# Side-chain replacements in a minibinder against PilZ

The starting design is a 92-residue helical minibinder that rests its third and fourth helices against strands and neighbouring loops of its target, the pilus assembly protein PilZ from Pseudomonadota.

Starting design: QRRRLARIFRRVLRRLERGEVSPDEAAEELKRRFLEPVSDLESLLARAKIFNDLFLSYEASFSNPAVLDRFLQHYLRRARRHYRRLRRRRRQ

Target: MKGALFTAEVEPALANAQGRFPRPRPETAAMRRVCAVRGLTRNVLTLDTFVPLRTGTMLWLTLPGIAPTLGSVIWAEDLSAGCLLGNPLSRDQFDRLTKLSETSAAASAR

Computed backbone of the complex, before any changes:
């Protein structure tokens, strides 16, 4: 999956007051960052971001047409990162995202 | 300076939406305005936050999501190159 072709949003998953569990996604967008998805499998995303990420960071990920979901950073380098989804994409979700990649590729060929 | 950057961002995005510039050309202009004036990593990341907030505020009203996605991809590639350049300079 070369030349990632859709935008997603990420934000850090925050612990509750006891520092243990990811809290529900905040209603404010203060910590949200846009990123570009460069590659995907059903359970791993490759991201280009505006923020340096660290391995082990938990993120809320908002992918097009999909409810926000948790993932963890499994590698990071120079504003790029690989993120493992807690719940793999369903076949339908993966197919929809793949079609977005095809649509964006057709637009850029113009 | 945040207000000046916002005006530049909106002007470039309007031209992109009208088809007056390509996604690559728009990313190049914003690289010159948002990235090239910056000479350290902390300042780069602060400018990235400004871009992020502007992008999020504009995204919902932009007429062609595929064009906007391509623009973001071109811009992020440039931001990463600049980040790497500044990181190398710091080591020297």
């Amino acid at each position: 999956m070369k030349g990632a072709l859709f935008t997603a949003e990420v934000e850090p998953a925050l612990a509750n007051a006891q520092g243990r569990f990811p809290r529900p996604r905040p209603e404010t967008a203060a910590m949200r960052r846009v990123c570009a998805v460069r590659g995907l499998t059903r359970n791993v995303l490759t991201l280009d971001t505006f923020v340096p990420l660290r391995t082990g960071t938990m993120l809320w990920l908002t992918l097009p047409g999909i409810a926000p979901t948790l993932g963890s950073v499994i590698w990071a380098e120079d504003l790029s990162a690989g993120c493992l989804l807690g719940n793999p994409l369903s076949r339908d979700q993966f197919d929809r995202l793949t079609k977005l990649s095809e649509t964006s590729a057709a637009a850029s060929a113009r | 300076q945040r207000r000046r950057l916002a005006r530049i961002f909106r002007r470039v995005l309007r031209r992109l939406e009208r088809g007056e510039v390509s996604p690559d050309e728009a990313a190049e202009e914003l690289k010159r305005r948002f990235l090239e004036p910056v000479s350290d990593l902390e300042s780069l990341l602060a400018r990235a936050k400004i871009f992020n907030d502007l992008f999020l505020s504009y995204e919902a009203s932009f007429s062609n999501p595929a064009v906007l996605d391509r623009f973001l991809q071109h811009y992020l590639r440039r931001a990463r190159r600049h980040y790497r350049r500044l990181r190398r300079r710091r080591r020297q």

Helix 3 lies across PilZ R32 to V34, F50 and P52. Helix 4 runs from the target's S104 and T7, past A36 and F50, to D48 and D78. All structures and binding effects here are computed predictions, not laboratory measurements. Each mutant is made from the best design so far, the incumbent, and compared with it.

## A48L

Problem: What happens when A48, on binder helix 3, becomes leucine?

Solution: Predicted binding is far stronger, and the mutant becomes the incumbent. Both side chains rest on the target's F50, but leucine probably covers more of that hydrophobic ring than alanine's methyl group can. Binder D69 also gains a hydrogen bond to target S104.

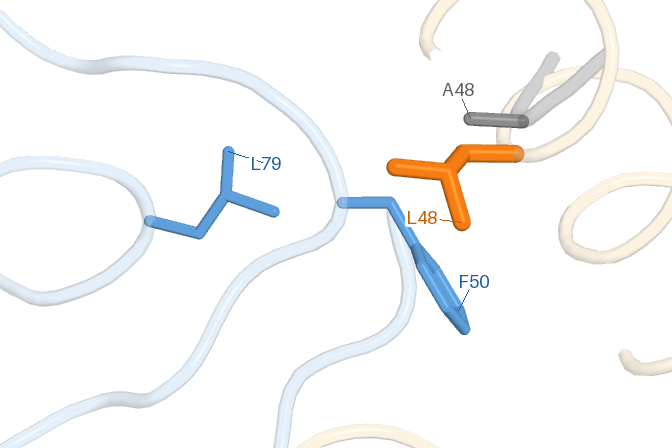
A48L beside target F50 and L79, with the old side chain gray, the new one orange and target residues blue. Here and below, any dashes link polar atoms that lie close in one sampled model; some don't hold up in repeat predictions, and the text doesn't count them.

## Q73A and R80K

Problem: How does the binder respond to Q73A and R80K, both on helix 4?

Solution: The pair is predicted to stabilize the complex, and both join L48 in the incumbent. Q73 lies against target L5 and A36, which alanine only grazes. Lysine keeps arginine's salt bridge to target D48 and hydrogen bond to target S80, without sitting close to the positive R38 of PilZ. Less repulsion may help, though neither replacement is tested alone.

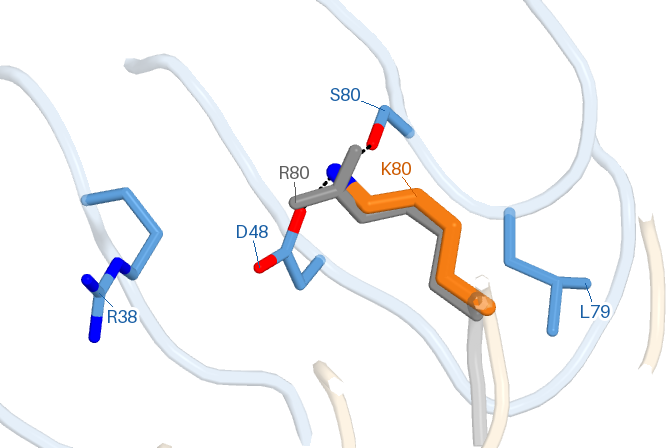
R80K with target R38, D48, L79 and S80.

## Y75F and R77E

Problem: What do Y75F and R77E do together on helix 4?

Solution: Predicted binding is about the same, so the incumbent stays. Phenylalanine meets target F50 as tyrosine does, suggesting that the hydroxyl is dispensable. R77 hardly reaches target R38, while glutamate lies near the like-charged target D48, at no evident net cost.

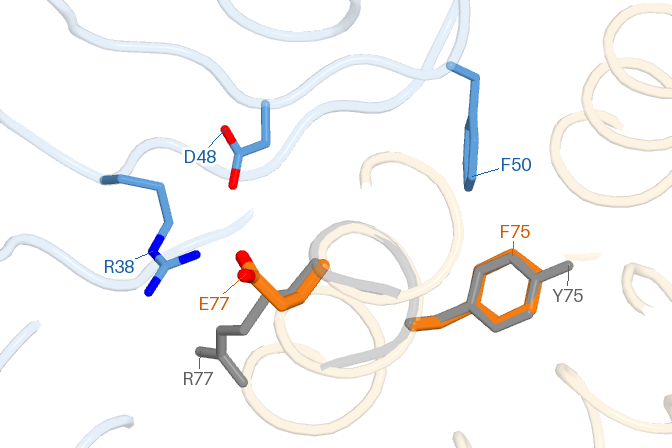
Y75F and R77E with target R38, D48 and F50.

## L72T and L76N

Problem: What follows when two helix 4 leucines turn polar through L72T and L76N?

Solution: This mutant is expected to be a far weaker binder and is dropped. In the incumbent, L72 contacts target T7, V34 and F50, and L76 covers target C35, A36 and D48 to F50. The mutant cannot be placed reliably, so its contacts are unknown. Loss of a hydrophobic centre is a plausible cause.

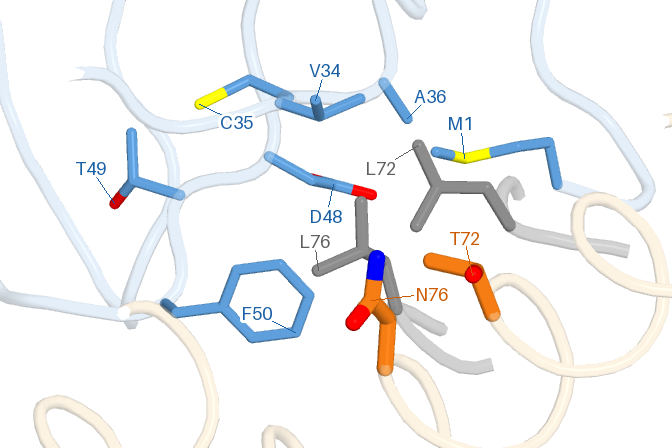
L72T and L76N with target residues including V34, A36 and F50.

## A73L

Problem: How does leucine compare with alanine at binder position 73?

Solution: Predicted binding is weaker with A73L, so alanine remains. Leucine makes fuller contact with target L5, but binder N52 loses target F50 and binder L56 loses target V34. The added bulk may nudge the helices out of their seating.

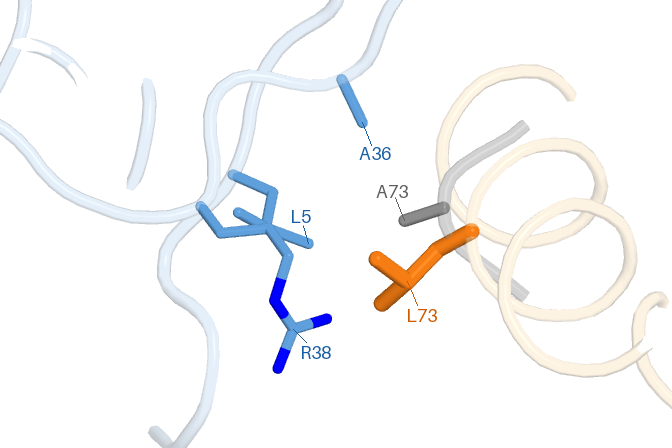
A73L with target L5, A36 and R38.

## L72N

Problem: What if binder L72 alone becomes asparagine?

Solution: L72N is predicted to destabilize the complex and is not kept. Asparagine forms hydrogen bonds to target T7 and the backbone of target C35, in place of leucine's packing against T7, V34 and F50. Those bonds apparently do not repay the lost hydrophobic contact.

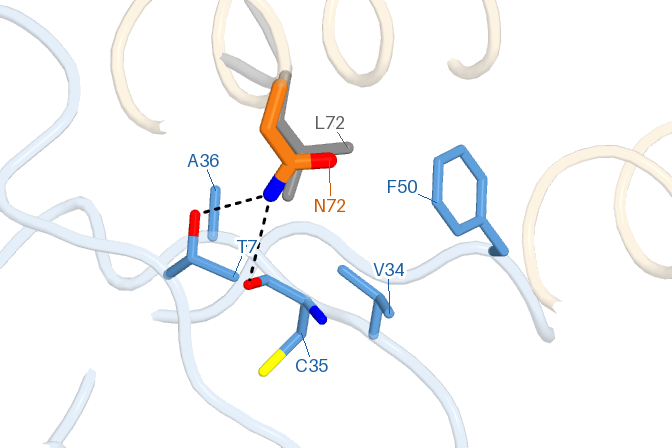
L72N with target T7, V34, C35 and F50.

## R70F and L72I

Problem: How do R70F and L72I fare on helix 4?

Solution: The mutant is expected to be a weaker binder, and the incumbent stands. Phenylalanine retains arginine's contacts with target L5 and S108 but cannot make its hydrogen bond to S108. Isoleucine keeps target T7 while losing V34 and F50. Either replacement could contribute.

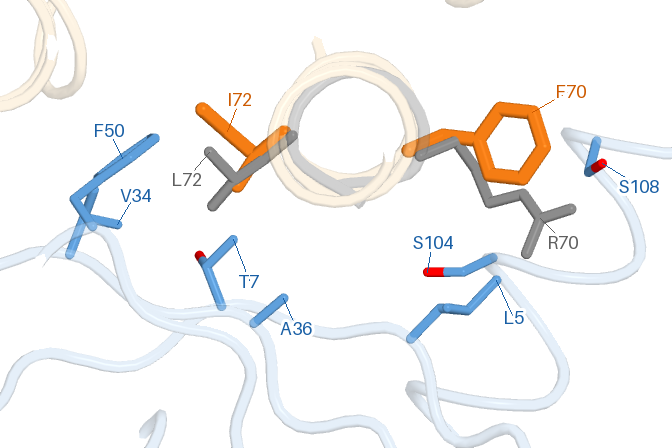
R70F and L72I with target L5, T7, V34, F50 and S108.

## Y75F and R78L

Problem: What comes of pairing Y75F with R78L on helix 4?

Solution: Predicted binding hardly changes, and neither is adopted. The ring at binder position 75 again stays against target F50. Binder position 78 has no consistent contact with PilZ as either arginine or leucine, which fits the result.

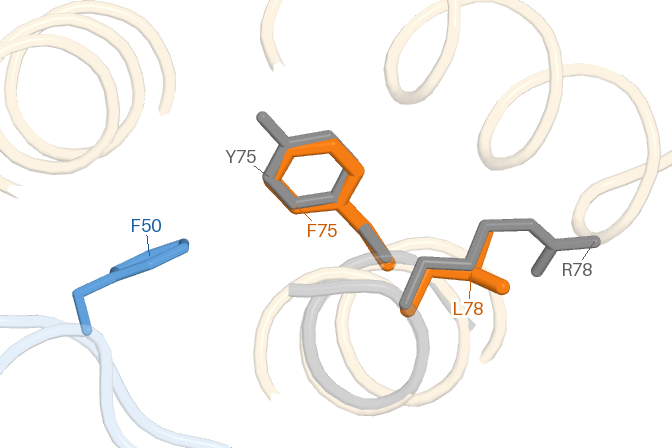
Y75F and R78L with target F50.

## D69Y

Problem: What is the effect of tyrosine in place of D69, early in helix 4?

Solution: D69Y is predicted to destabilize the complex, so aspartate stays. Aspartate touches target F6 and hydrogen bonds to target T7, whereas tyrosine simply leans on T7. Binder L56 and A66 also lose target V34 and S104, respectively, hinting that the large ring disturbs the fit.

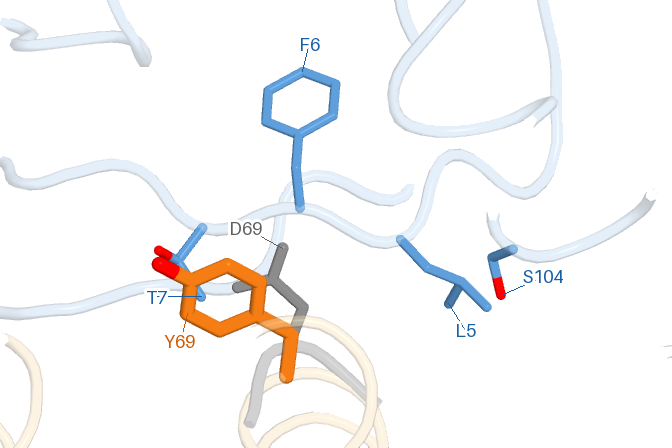
D69Y with target L5, F6, T7 and S104.

## L48F and L76N

Problem: What happens with L48F on helix 3 and L76N on helix 4?

Solution: Predicted binding is far weaker, and the mutant is discarded. Both leucines contact target F50 in the incumbent, but no dependable arrangement emerges for their replacements. Suspicion falls on L76N, which also features in the earlier large loss, although it is never tested alone.

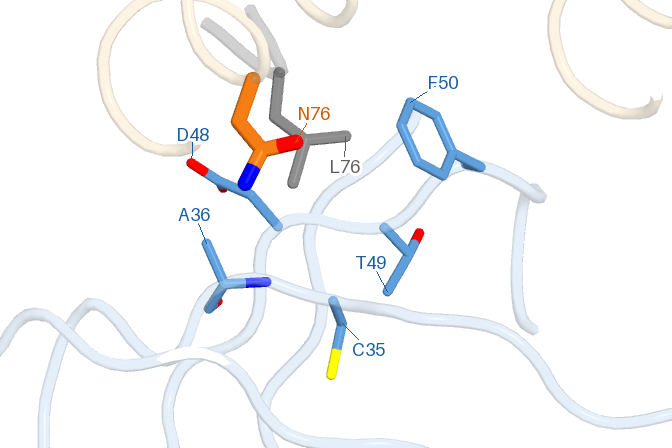
L76N, laid onto the incumbent's pose, with target C35, A36, D48, T49 and F50.

## A66H

Problem: What does histidine do in place of A66 on helix 4?

Solution: A66H is expected to bind about as well as the incumbent, which is retained. Alanine touches target S104; histidine also hydrogen bonds to it and reaches target T103. These extra contacts at the edge of the interface bring no clear predicted gain.

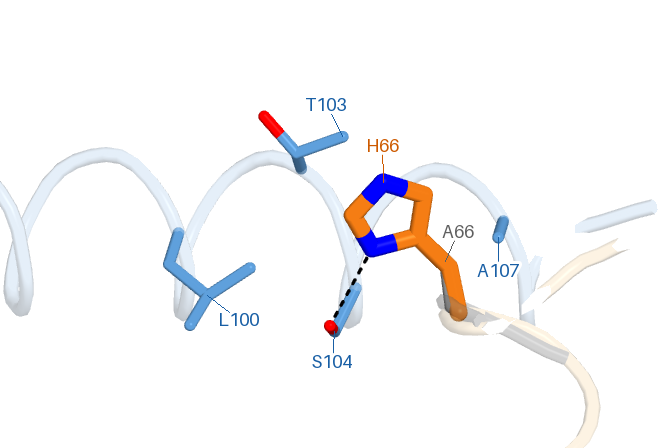
A66H with target L100, T103, S104 and A107.

## F51Y

Problem: How does F51Y, which adds a hydroxyl on helix 3, affect the complex?

Solution: Predicted binding is weaker, so phenylalanine is kept. F51 sits against target F50, while tyrosine makes no lasting contact with PilZ. The hydroxyl may be hard to accommodate in this nonpolar spot, displacing the ring.

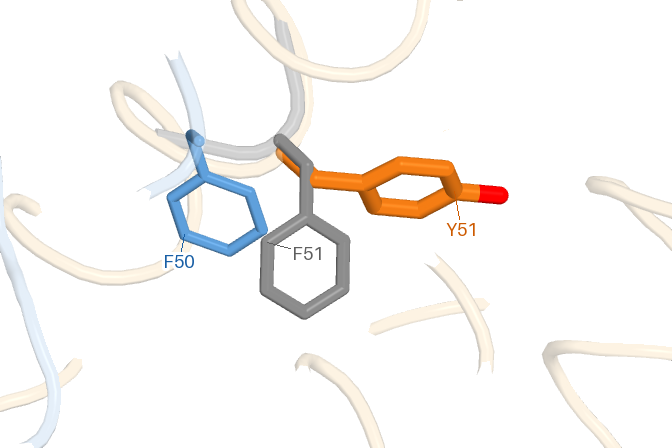
F51Y with target F50.

## L72V

Problem: How does valine serve in place of binder L72?

Solution: L72V is expected to be a weaker binder and is set aside. Valine touches target T7 but not V34 or F50, and binder L56 loses V34 too. The side chain is still hydrophobic, yet seems too short to span the patch.

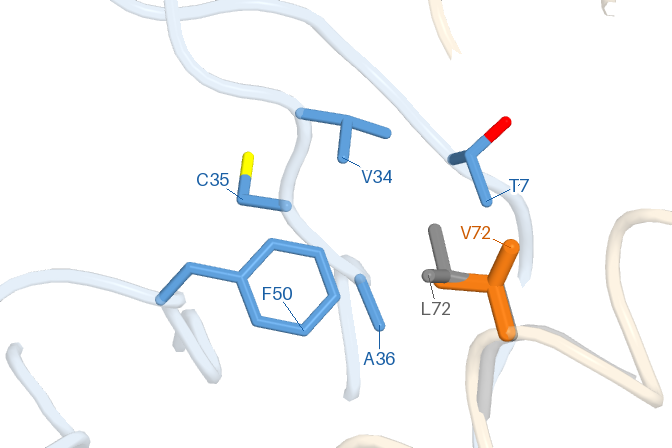
L72V with target T7, V34 and F50.

## L45N and A73P

Problem: What results from L45N on helix 3 with A73P on helix 4?

Solution: The pair is predicted to destabilize the complex greatly and is rejected. Asparagine only brushes target P52, on which leucine rests. Proline contacts target G3 and A4 instead of alanine's faint partners L5, A36 and R38, and binder A66, D69 and R70 all lose interactions. Proline may distort helix 4, but its share of the loss cannot be separated.

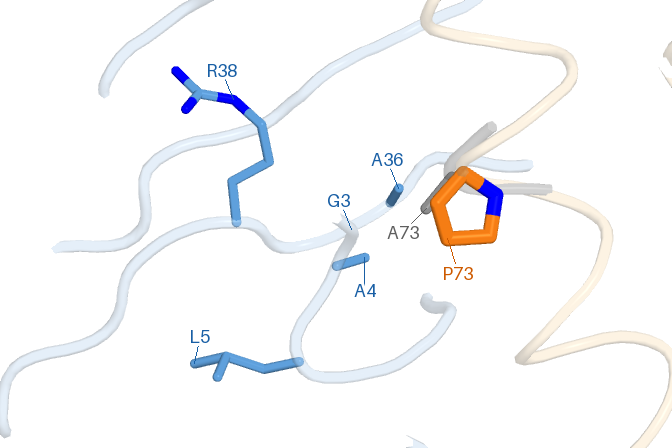
A73P with target G3, A4, L5, A36 and R38.

## R70K and L76F

Problem: How does helix 4 respond to R70K and L76F?

Solution: Predicted binding is essentially unchanged, leaving the incumbent in place. Lysine still touches target S108, without arginine's hydrogen bond or its contact with target L5. Phenylalanine covers the same target residues as L76, though binder L72 loses target V34 and F50. Position 76 appears to tolerate a larger hydrophobic group.

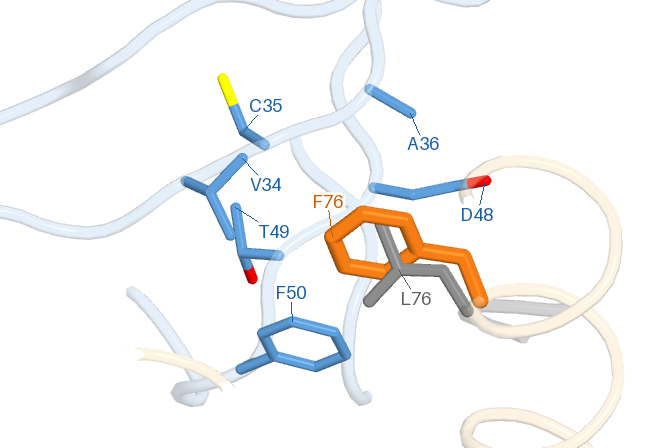
L76F with target V34, C35, A36, D48, T49 and F50.

## D69L

Problem: What if binder D69 becomes leucine?

Solution: D69L is predicted to leave the complex about as stable and is not adopted. Leucine contacts target A4 and F6 and gives up the hydrogen bond to target T7. Binder E59 now bonds to T7, which may compensate.

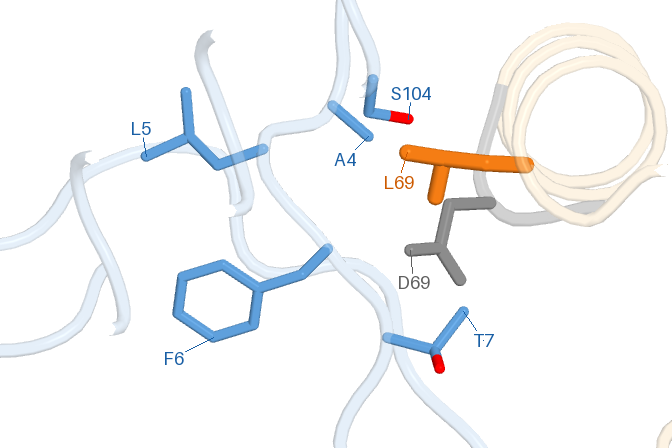
D69L with target A4, F6 and T7.

## L48Y

Problem: How does tyrosine compare with leucine at binder position 48?

Solution: Predicted binding is similar with L48Y, so leucine stays. Tyrosine keeps target F50 and adds target L79, while binder N52 loses F50. Either large side chain seems able to provide the coverage that alanine lacks.

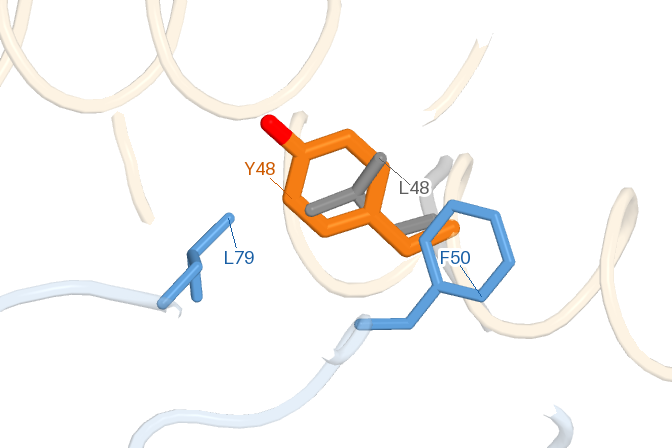
L48Y with target F50 and L79.

## D69A and R77D

Problem: What do D69A and R77D bring to helix 4?

Solution: The mutant is expected to bind about equally well, and the incumbent holds. Alanine keeps target F6, and binder E59 again takes over the hydrogen bond to target T7. Unlike arginine, binder D77 forms a salt bridge with target R38, but it also lies near target D48, so attraction and repulsion may cancel.

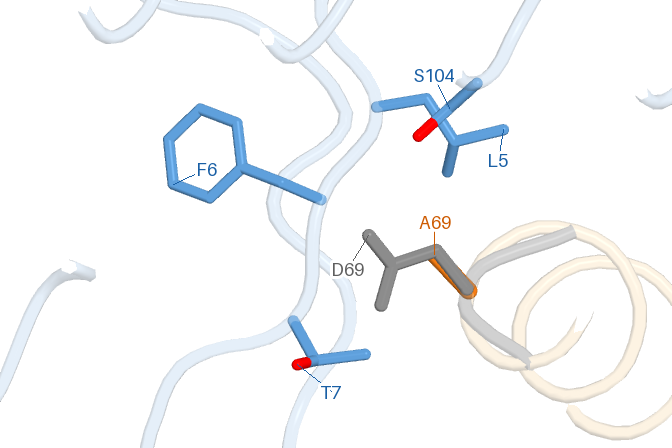
D69A with target L5, F6, T7 and S104.

## L72I

Problem: What does L72I do to the binder on its own?

Solution: Predicted binding is weaker, and leucine is retained. Like valine, isoleucine keeps target T7 but misses V34 and F50. Since it matches leucine in size, its branching next to the backbone is the likely difficulty.

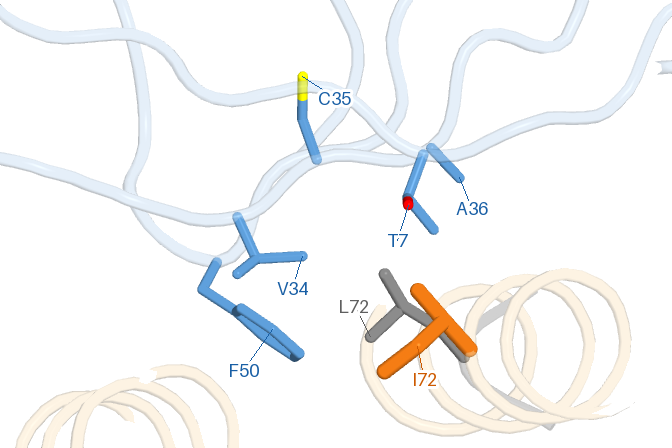
L72I with target T7, V34 and F50.

## The best design and what PilZ wants

The best design carries A48L, Q73A and R80K. Its predicted binding is far stronger than that of the starting design, and its interface is modelled with confidence.

Final design: QRRRLARIFRRVLRRLERGEVSPDEAAEELKRRFLEPVSDLESLLARLKIFNDLFLSYEASFSNPAVLDRFLAHYLRRAKRHYRRLRRRRRQ

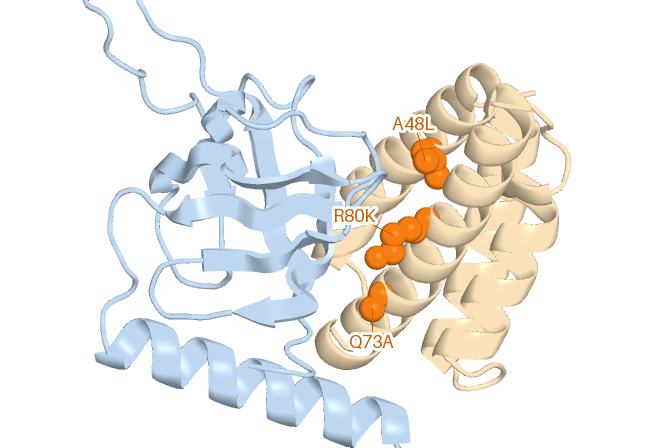
The whole final complex, with PilZ pale blue, the binder pale orange and the side chains that differ from the start as orange spheres.

The predictions favor hydrophobic coverage of the target's F50, V34 and A36. On the binder, that means a large side chain such as leucine or tyrosine at 48, phenylalanine at 51, leucine specifically at 72, an aromatic ring at 75, and leucine or phenylalanine at 76.

Around this centre, they favor a small alanine at binder position 73 together with lysine at 80, which pairs with target D48. Binder N52 bonds to the target backbone, and binder R84 and R87 form salt bridges with target D78, though none of these three is varied. Binder positions 66, 77 and 78 appear tolerant, and 69 accepts aspartate, leucine or alanine.

The predictions argue against polar residues at binder position 72 and probably 76, valine or isoleucine at 72, tyrosine at 51 or 69, and leucine or probably proline at 73.